# Nanobody substitutions against a Shewanella FMN-binding negative transcriptional regulator

Target sequence: MYIPLAMAMTDESQVFDFIERYPFGLLISNGEQLVPQASHLPFLLDREARAVHCHLARANDHWRLLDGQQVRLVFSGPHAYISPLWYRNQPSVPTWNYSAVHVLGRARCLPATESIPLLMRMCDRFDPELTGRTEVLAPEYVERLSKAIVAVTIEIASLEAKVKYGQHKKTADQQGVFDGLSSSSSAEAQGLAADMLRLDIGTGRD

Starting nanobody, numbered sequentially along the chain: DVQLQESGGGLVQAGGSLRLSCAASGSIDDRGAYGWWRQAPGKEREFVARILRGGRILLADSVKGRFTISIDSAENTLALQMNRLKPEDTAVYYCFALLDRAYWGQGTQVTVSS

The two are predicted to dock like this:
């Protein structure tokens, strides 16, 4: 990923927080005939193991060549169109502002005996009330589900993280962008403005 | 989670004034952006006013010079002072907070009769 120095997020704890905040990502691996394979999946970060876990449906052929492969995970944060009409300094060009994390790592397909523990950890992460509701998530149903999936672990080799929120622009341009985003009825624009406030990046505040 | 409750809406004659208030269920976060939107019958919701920490204010062009927005941190409330009201200001007014995401109040009706 192209990351100018001013847009880099280098604190590993913050990068891990990003993955947990935006856990629905993209698993990308080499495919046949120079066409990458990609699956959209929820991911579970394991900070102690420095790994990211997921599972694929067994019917999804993506898992068949994953074991031992180097893969790329993509986690997407807020993003929105930025109009040059919002800048104080003109002429200028349109752009998109966004944040993203890439994880590079080696994929390992887990044995079937490890699938249920992983499924339960993911349920606990995303719906902690569910793990105690055996009338809803019955053990025999979990057993059947575990046979229909492939659990995958990605051991983290490197992290690439970018926050492009206009921090490279002059203060007045940043204020104009924030005013445009925060007065927009677009959920995407408001989502980006909220994250700019949370991180105090690109808002044009002194 | 933040809950927002508007008050102070009602019927007023053109040229009159109203003051809307919005109570927040938690502390007003000094990192947030707070404001008002409105929706007239048959129209999309439109921006009215926003205030940031440090007092930086943005007003829609249609309300500049007539409306004033403020925060009372001690009372944990957001206010919109509306002066020289016009029939075109008739709408449901929504309190709005931008924090980790957008939060909306249930709205209060403002009706300006000619």
């Amino acid at each position: 990923m192209y990351i100018p120095l001013a847009m880099a997020m280098t604190d590993e704890s913050q990068v891990f927080d990003f993955i947990e905040r935006y856990p629905f990502g993209l698993l990308i691996s080499n495919g046949e005939q120079l066409v990458p394979q990609a699956s959209h999946l929820p991911f579970l970060l394991d900070r102690e193991a420095r790994a990211v876990h997921c599972h694929l449906a067994r019917a999804n052929d993506h898992w068949r060549l994953l074991d031992g492969q180097q893969v790329r995970l993509v986690f997407s944060g807020p993003h929105a169109y930025i109009s040059p009409l919002w800048y104080r300094n003109q002429p200028s060009v349109p752009t998109w502002n966004y944040s993203a994390v890439h994880v590079l790592g080696r994929a390992r397909c887990l044995p079937a005996t490890e699938s249920i523990p992983l499924l339960m950890r993911m349920c606990d992460r995303f719906d902690p009330e569910l793990t105690g509701r055996t009338e809803v998530l019955a053990p025999e149903y979990v057993e059947r589900l575990s046979k229909a999936i492939v659990a995958v672990t990605i051991e983290i080799a490197s992290l690439e993280a970018k926050v492009k929120y206009g921090q490279h622009k002059k203060t007045a341009d940043q204020q104009g962008v924030f005013d445009g985003l925060s007065s927009s009825s677009s959920a995407e624009a408001q989502g980006l403005a909220a994250d700019m406030l949370r991180l105090d990046i690109g808002t044009g505040r002194d | 989670d933040v809950q927002l409750q508007e008050s102070g809406g009602g019927l007023v004659q053109a040229g009159g004034s109203l003051r809307l208030s919005c109570a927040a269920s938690g502390s007003i976060d000094d990192r947030g952006a707070y404001g008002w939107w409105r929706q007239a019958p048959g129209k999309e919701r439109e921006f009215v006013a926003r205030i940031l920490r440090g007092g930086r204010i943005l007003l829609a062009d249609s309300v500049k010079g007539r409306f004033t927005i403020s925060i009372d941190s001690a009372e944990n409330t957001l206010a919109l002072q509306m002066n020289r009201l016009k029939p075109e200001d008739t709408a449901v007014y929504y309190c709005f907070a931008l924090l980790d995401r957008a939060y909306w109040g249930q709205g209060t009706q403002v009706t300006v009769s000619s």

All structures and binding changes described here are computational predictions rather than experimental observations.

## CDR1 and the flanks of CDR3

Trial 1 makes Asp30Glu + Arg31Leu + Gly32Leu in CDR1 of the starting design, the first incumbent. Asp30 grazes target Arg205, Arg31 grazes target Leu197, Arg198 and Arg205, and Gly32 grazes target Leu197. The predicted verdict is greatly reduced binding. The variant cannot be placed reliably on the target. Such light contacts hardly explain this, though replacing a flexible glycine may reshape the loop.

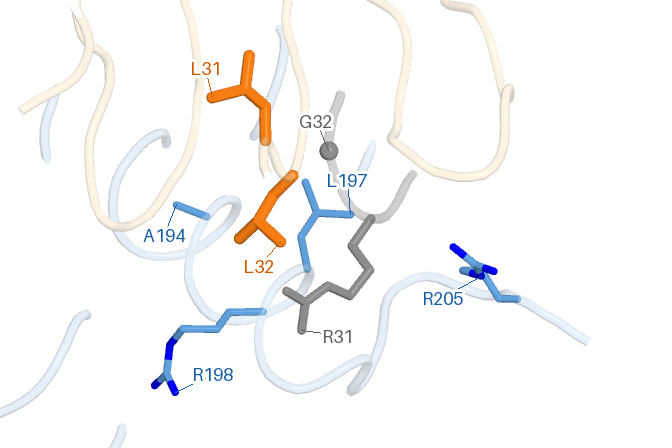
Gly32Leu and Arg31Leu near target Ala194, Leu197, Arg198 and Arg205, with old side chains gray, new ones orange and target residues blue. In every panel, a dashed line is a polar contact in that particular model; the text counts only contacts that most of the models share.

Trial 2 makes Phe96Arg in CDR3, where the ring rests against target Gln190. Predicted affinity is sharply diminished versus the incumbent. No dependable pose emerges, perhaps because a flexible, charged chain cannot replace a flat packing surface.

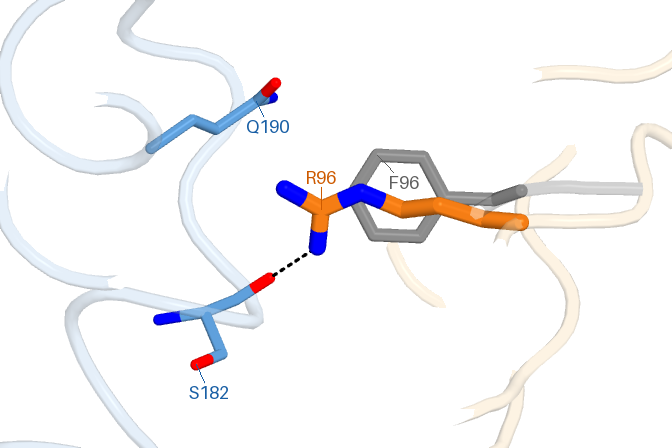
Phe96Arg with target Ser182 and Gln190.

Trial 3 makes Arg31Phe alone, at the CDR1 position that brushes target Leu197, Arg198 and Arg205. The variant's predicted affinity is far lower than the incumbent's. Its placement is uncertain, and the arginine's faint contacts do not show why it matters.

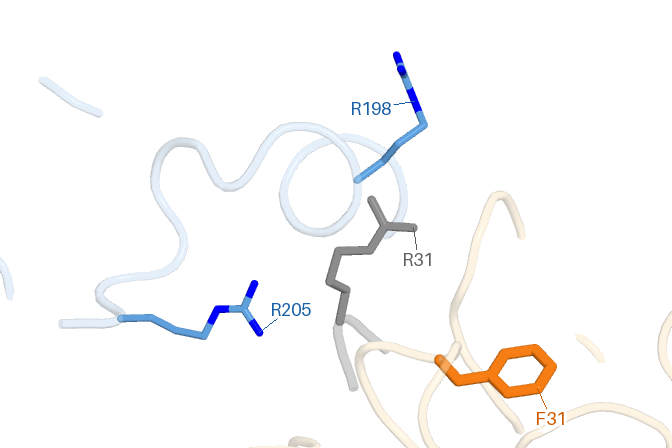
Arg31Phe laid onto the incumbent's pose, beside target Arg198 and Arg205.

Trial 4 considers Phe96Leu + Asp100Glu in CDR3. Phe96 lies against target Gln190, while Asp100 skims target Arg21 and Ala194. Relative to the incumbent, predicted affinity is greatly lowered. The model settles on no clear complex. Although the pair preserves hydrophobicity and charge, either the lost ring or the longer acid may upset the fit.

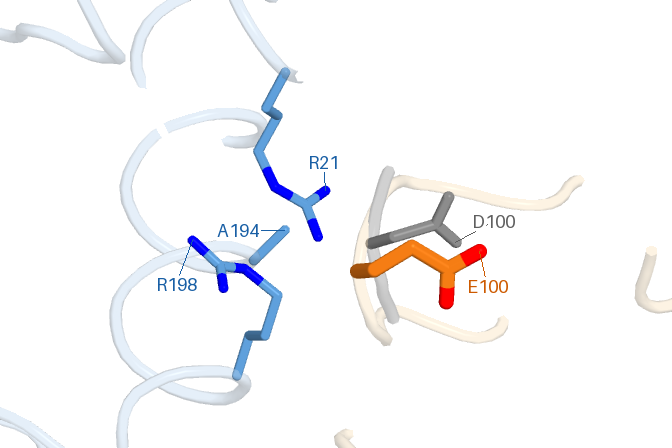
Asp100Glu with target Arg21, Ala194 and Arg198.

## The loops facing the target helices

Trial 5 makes Gly32Met + Arg50Val + Arg53Trp. Gly32 grazes target Leu197. In CDR2, Arg50 lies against target Phe178, forms a salt bridge with Asp179 and hydrogen-bonds to Ser182, whereas Arg53 has no steady partner. Should these substitutions be made, recognition is predicted to deteriorate severely. No reliable pose remains. Valine can form neither of Arg50's polar bonds, a plausible but unisolated cause.

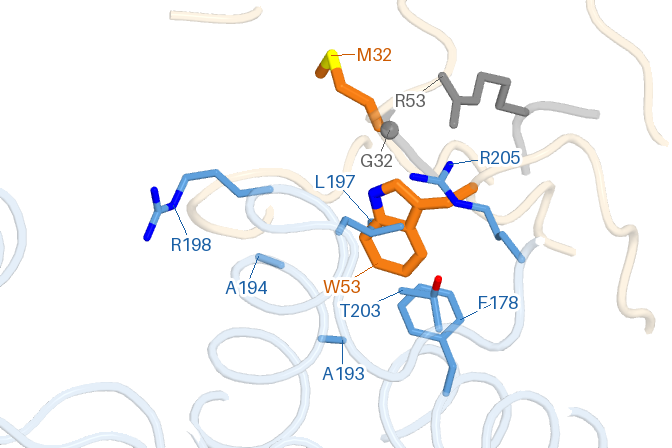
Arg53Trp and Gly32Met laid onto the incumbent's pose, near target Phe178, Leu197, Arg198, Thr203 and Arg205.

Trial 6 makes Leu98Asn in CDR3, where leucine nestles against target Gln190, Ala193, Ala194 and Leu197. The computed verdict is much weaker binding. The binder's position becomes uncertain, probably because a polar amide suits this largely nonpolar helix face poorly.

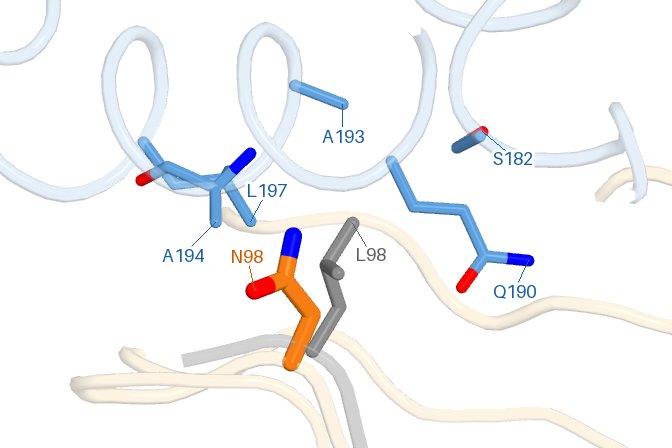
Leu98Asn laid onto the incumbent's pose, among target Ser182, Gln190, Ala193, Ala194 and Leu197.

Trial 7 makes Gly32Ala + Phe96Leu, altering a light touch on target Leu197 and the ring contact with target Gln190. Modelled affinity is greatly diminished. The variant finds no trustworthy placement. Phe96Leu, shared with trial 4, is a suspect, but even a methyl group at position 32 could strain CDR1.

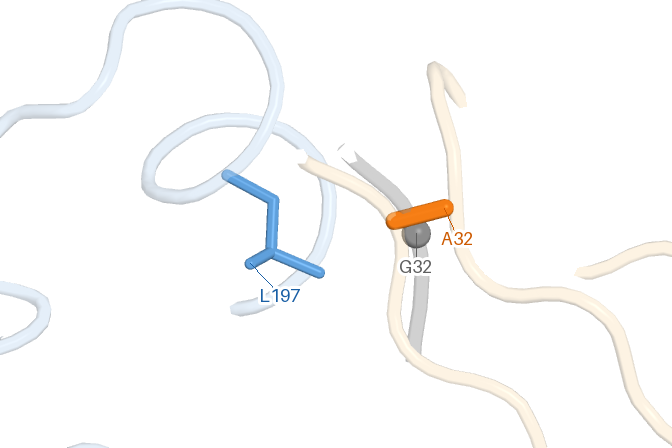
Gly32Ala beside target Leu197.

Trial 8 makes Ala33Arg + Leu58Arg. Ala33 in CDR1 just reaches target Phe178 and Leu197, and Leu58 in CDR2 leans on target Asp179. This variant's expected affinity is far lower. No pose is well supported. Arginine at 58 might in principle pair with the aspartate, but arginine at 33 may be too bulky for its hydrophobic surroundings.

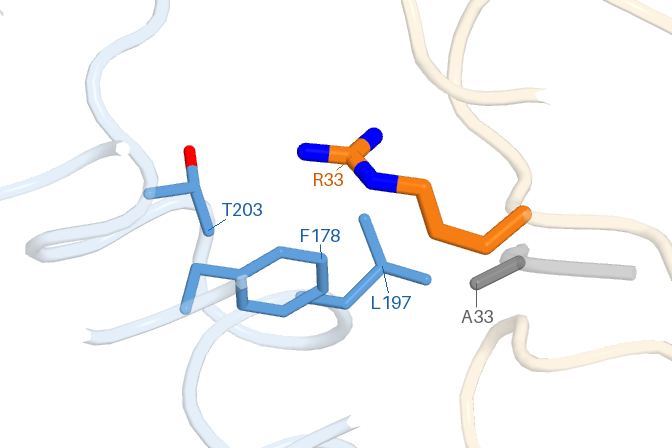
Ala33Arg with target Phe178, Leu197 and Thr203.

Trial 9 considers Arg31Asp + Gly32Met + Arg50Leu. The CDR1 residues both brush target Leu197, Arg31 also nears target Arg198 and Arg205, and Arg50 engages target Phe178, Asp179 and Ser182. Predicted affinity is steeply lowered. The complex is left undefined. Leucine cannot supply Arg50's salt bridge or hydrogen bond, although the CDR1 substitutions may also contribute.

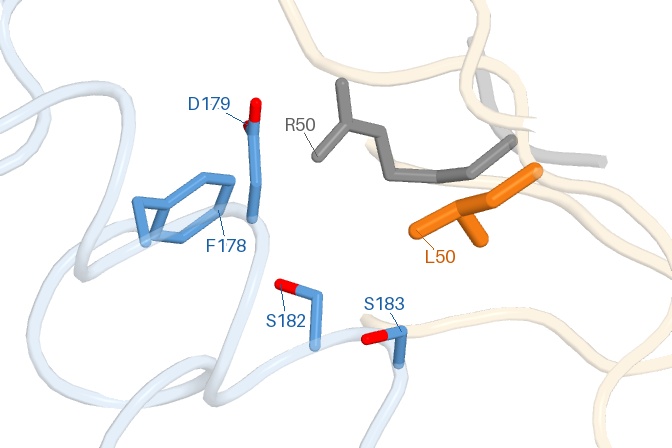
Arg50Leu facing target Phe178, Asp179, Ser182 and Ser183.

Trial 10 makes Arg31Asp + Leu58Arg + Asp100Trp. Arg31 grazes target Leu197, Arg198 and Arg205, Leu58 rests on target Asp179, and Asp100 skims target Arg21 and Ala194. With these substitutions, recognition is expected to deteriorate greatly. No convincing arrangement appears. An acid at 31 might seem to complement the target's arginines, but neither combination containing it shows a benefit.

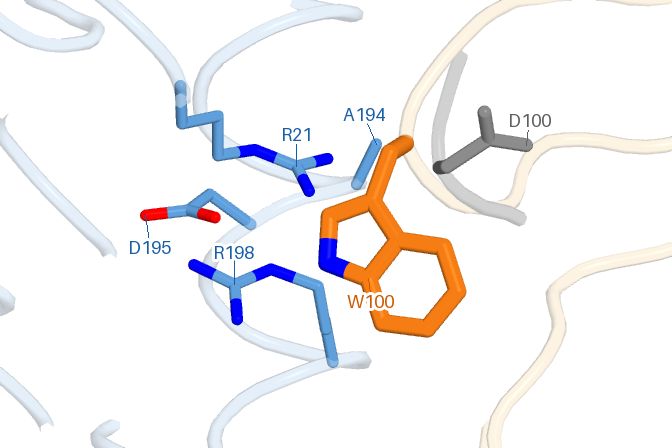
Asp100Trp laid onto the incumbent's pose, near target Arg21, Ala194, Asp195 and Arg198.

Trial 11 makes Arg56Leu + Leu98Val. Arg56 in CDR2 lies along target Gln175 and pairs with Asp179, while Leu98 covers target Gln190, Ala193, Ala194 and Leu197. The predicted verdict is severely reduced binding. The pose is unresolved. Leucine forfeits the charge pair and valine has a shorter reach, so either could be responsible.

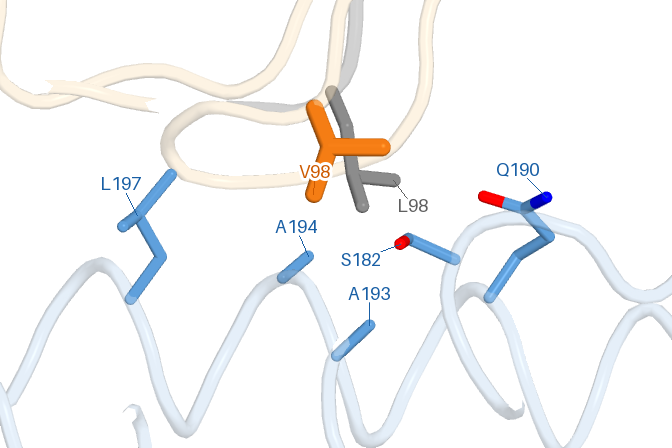
Leu98Val with target Ser182, Gln190, Ala193, Ala194 and Leu197.

Trial 12 makes Leu52Arg + Phe96Glu + Leu98Tyr. Leu52 in CDR2 sits against target Phe178, Phe96 against target Gln190, and Leu98 against the target helix face from Gln190 to Leu197. Computed affinity is heavily diminished. The model cannot seat the variant with confidence, plausibly because three hydrophobic contact residues become charged or bulkier at once.

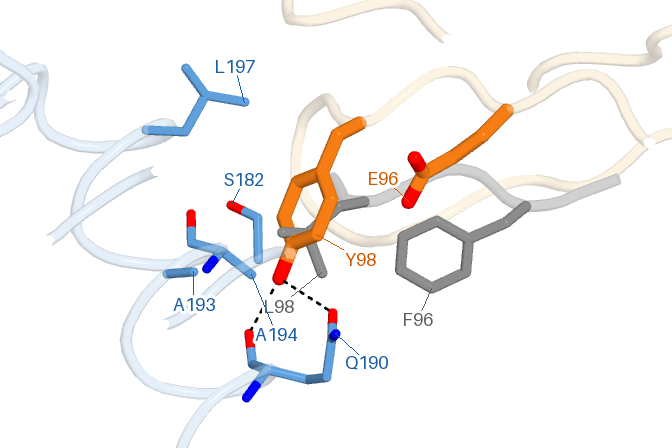
Leu98Tyr and Phe96Glu near target Ser182, Gln190, Ala193, Ala194 and Leu197.

## The CDR3 rim and position 33

Trial 13 makes Leu99Lys + Arg101Gly, replacing CDR3 residues that only skim target Ala194. The variant's predicted affinity is higher, and it becomes the incumbent. Both new residues still graze target Ala194, Lys99 also nears target Arg198, and the unchanged Leu98 now rests on target Ser182. The loop may settle better with glycine's flexibility or a polar residue at its edge, but the two effects are not separated.

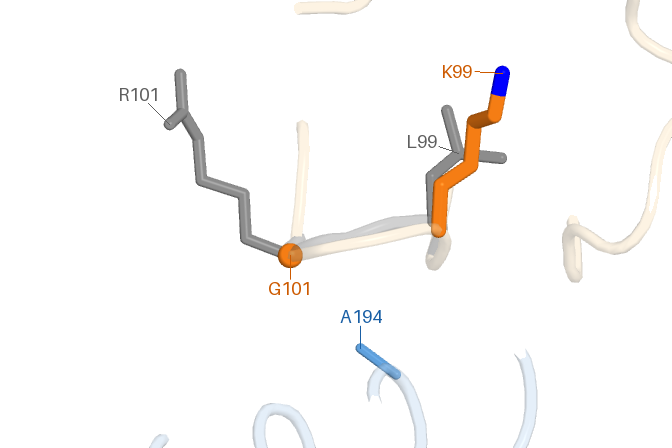
Leu99Lys and Arg101Gly beside target Ala194.

Trial 14 considers Phe96Val + Asp100Tyr. Phe96 meets target Gln190, and Asp100 lightly touches target Arg21, Ala194 and Arg198. Relative to the new incumbent, predicted affinity is greatly lowered. No credible pose is found. The loss of the ring at 96 is again a candidate, as is the loss of a short acid near two target arginines.

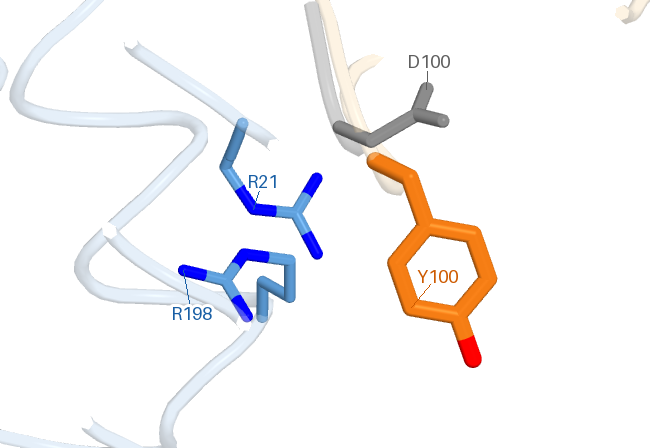
Asp100Tyr with target Arg21 and Arg198.

Trial 15 makes Ala33Leu + Gly101Tyr. Ala33 just reaches target Phe178 and Leu197, and Gly101 grazes target Ala194. Should both be made, recognition is predicted to deteriorate sharply. Leu33 presses on target Phe178 and Arg53 gains contact with target Arg205, while Tyr101 still only grazes Ala194. However, Phe96 loses target Gln190 and Leu98 loses target Ser182, suggesting that the added bulk displaces CDR3.

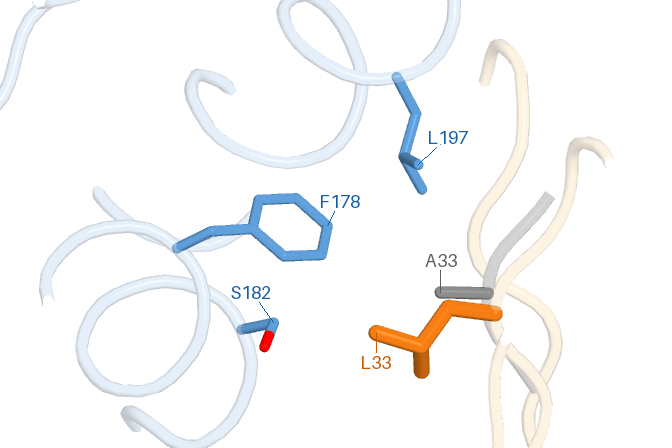
Ala33Leu with target Phe178, Ser182 and Leu197.

## CDR2 and the neighbouring loops

Trial 16 makes Asp29Asn + Leu52Phe + Ala102Ser. Asp29 in CDR1 has no steady partner, Leu52 rests on target Phe178, and Ala102 in CDR3 brushes target Gln190. The predicted verdict is improved binding, and all three substitutions are carried forward.

Phe52 spans target Phe178, Leu197 and Thr203, whereas Asn29 stays clear of the target and Ser102 only brushes Gln190. Arg53 gains a salt bridge to target Asp200 and a hydrogen bond to Thr203. Leu98 reaches target Phe178, although Phe96 loses its contact with target Gln190. The larger ring plausibly fills a hydrophobic space between the helices, but it is not tested alone.

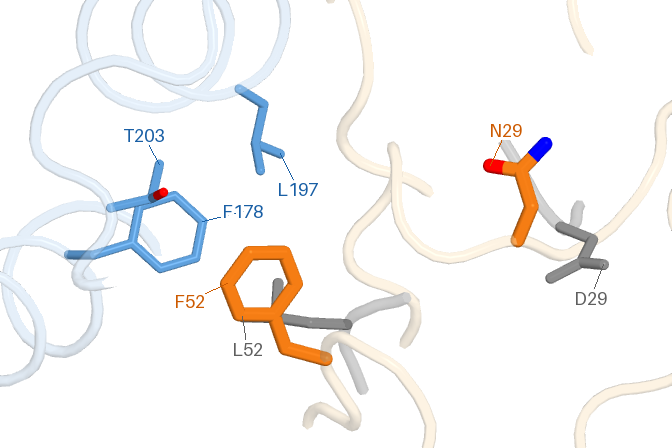
Leu52Phe and Asp29Asn, with target Phe178, Leu197 and Thr203.

Trial 17 makes Gly55Asn at a CDR2 position with no steady target contact. Predicted affinity is improved over the incumbent, which this variant replaces. Asn55 has no steady contact either, but Arg56 gains a hydrogen bond to the backbone of target Gly204 and loses its salt bridge to Asp179. Arg53 loses its bond to target Thr203, while Phe96 and Leu98 both gain packing on target Gln190. The benefit appears indirect, perhaps because asparagine favors a turn shape that redirects neighbouring side chains.

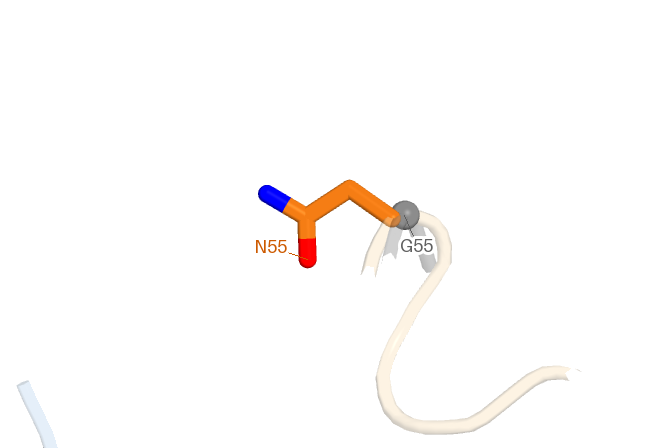
Gly55Asn, with no target residue close enough to be drawn.

Trial 18 makes Gly32Asn + Ala33Leu in CDR1. Gly32 grazes target Leu197, and Ala33 now sits against target Phe178. The variant's predicted affinity is lower, so the incumbent stays. The new residues keep those same partners, and Arg56 regains its salt bridge with target Asp179. However, Arg50 loses its hydrogen bond to target Ser182, and Leu98 loses packing on target Ser182 and Gln190. As in trial 15, Leu33 may crowd the interface, although it is never isolated.

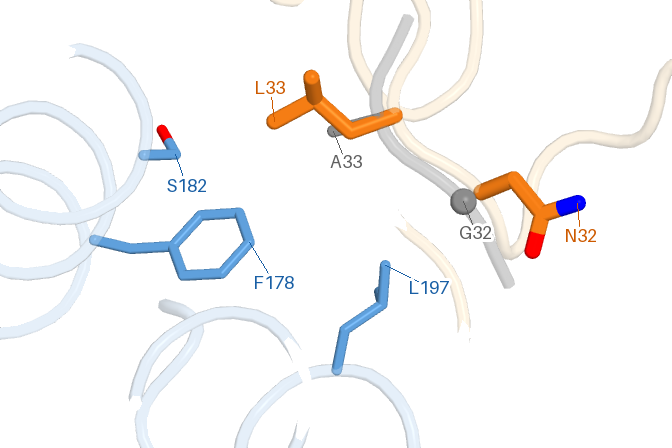
Ala33Leu and Gly32Asn near target Phe178, Ser182 and Leu197.

## The whole interface

The best design comes from trial 17 and carries Asp29Asn + Leu52Phe + Gly55Asn + Leu99Lys + Arg101Gly + Ala102Ser. It is predicted to bind far better than the starting nanobody, with a confidently modelled interface.

Final sequence: DVQLQESGGGLVQAGGSLRLSCAASGSINDRGAYGWWRQAPGKEREFVARIFRGNRILLADSVKGRFTISIDSAENTLALQMNRLKPEDTAVYYCFALKDGSYWGQGTQVTVSS

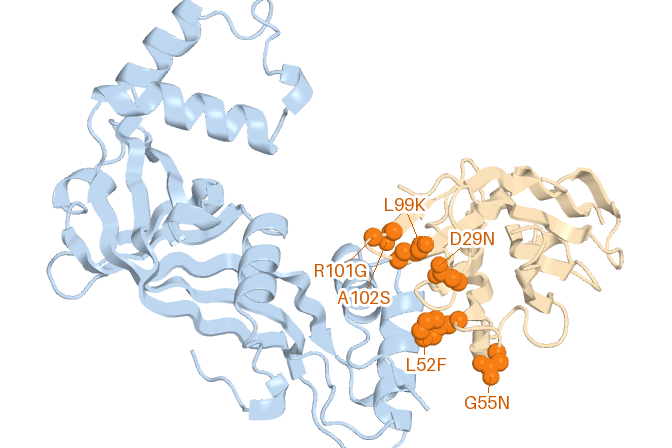
The final complex, with the target pale blue, the binder pale orange and side chains that differ from the start as orange spheres.

The predictions favor a hydrophobic centre on the target's two helices. Binder Leu98 covers target Phe178, Ser182, Gln190, Ala193, Ala194 and Leu197. Aromatic Phe52 spans target Phe178, Leu197 and Thr203, small Ala33 fits against target Phe178, and Phe96 rests on target Gln190. Framework Trp37 lies on target Ser183, Ser184 and Ser185, with Phe47 also on Ser183, though neither is varied.

Around this centre, the modelled interface favors long, positive hydrogen-bond donors in CDR2. Arg50 binds target Asp179 and Ser182, Arg53 pairs with target Asp200, and Arg56 lies along target Gln175 while bonding to the backbone of Thr203 and Gly204. Leu58 rests on target Asp179, and in the final model Ser102 hydrogen-bonds to target Gln190. Away from the main contacts, the predictions favor Asn55 and the combination of Lys99 with Gly101.

The single substitutions argue against arginine at binder position 96, asparagine at 98 and phenylalanine at 31. Less certainly, because the evidence comes from combinations, the predictions disfavor enlarging Gly32, Ala33 or Asp100, replacing Leu58 with arginine, and making Arg50 or Arg56 hydrophobic.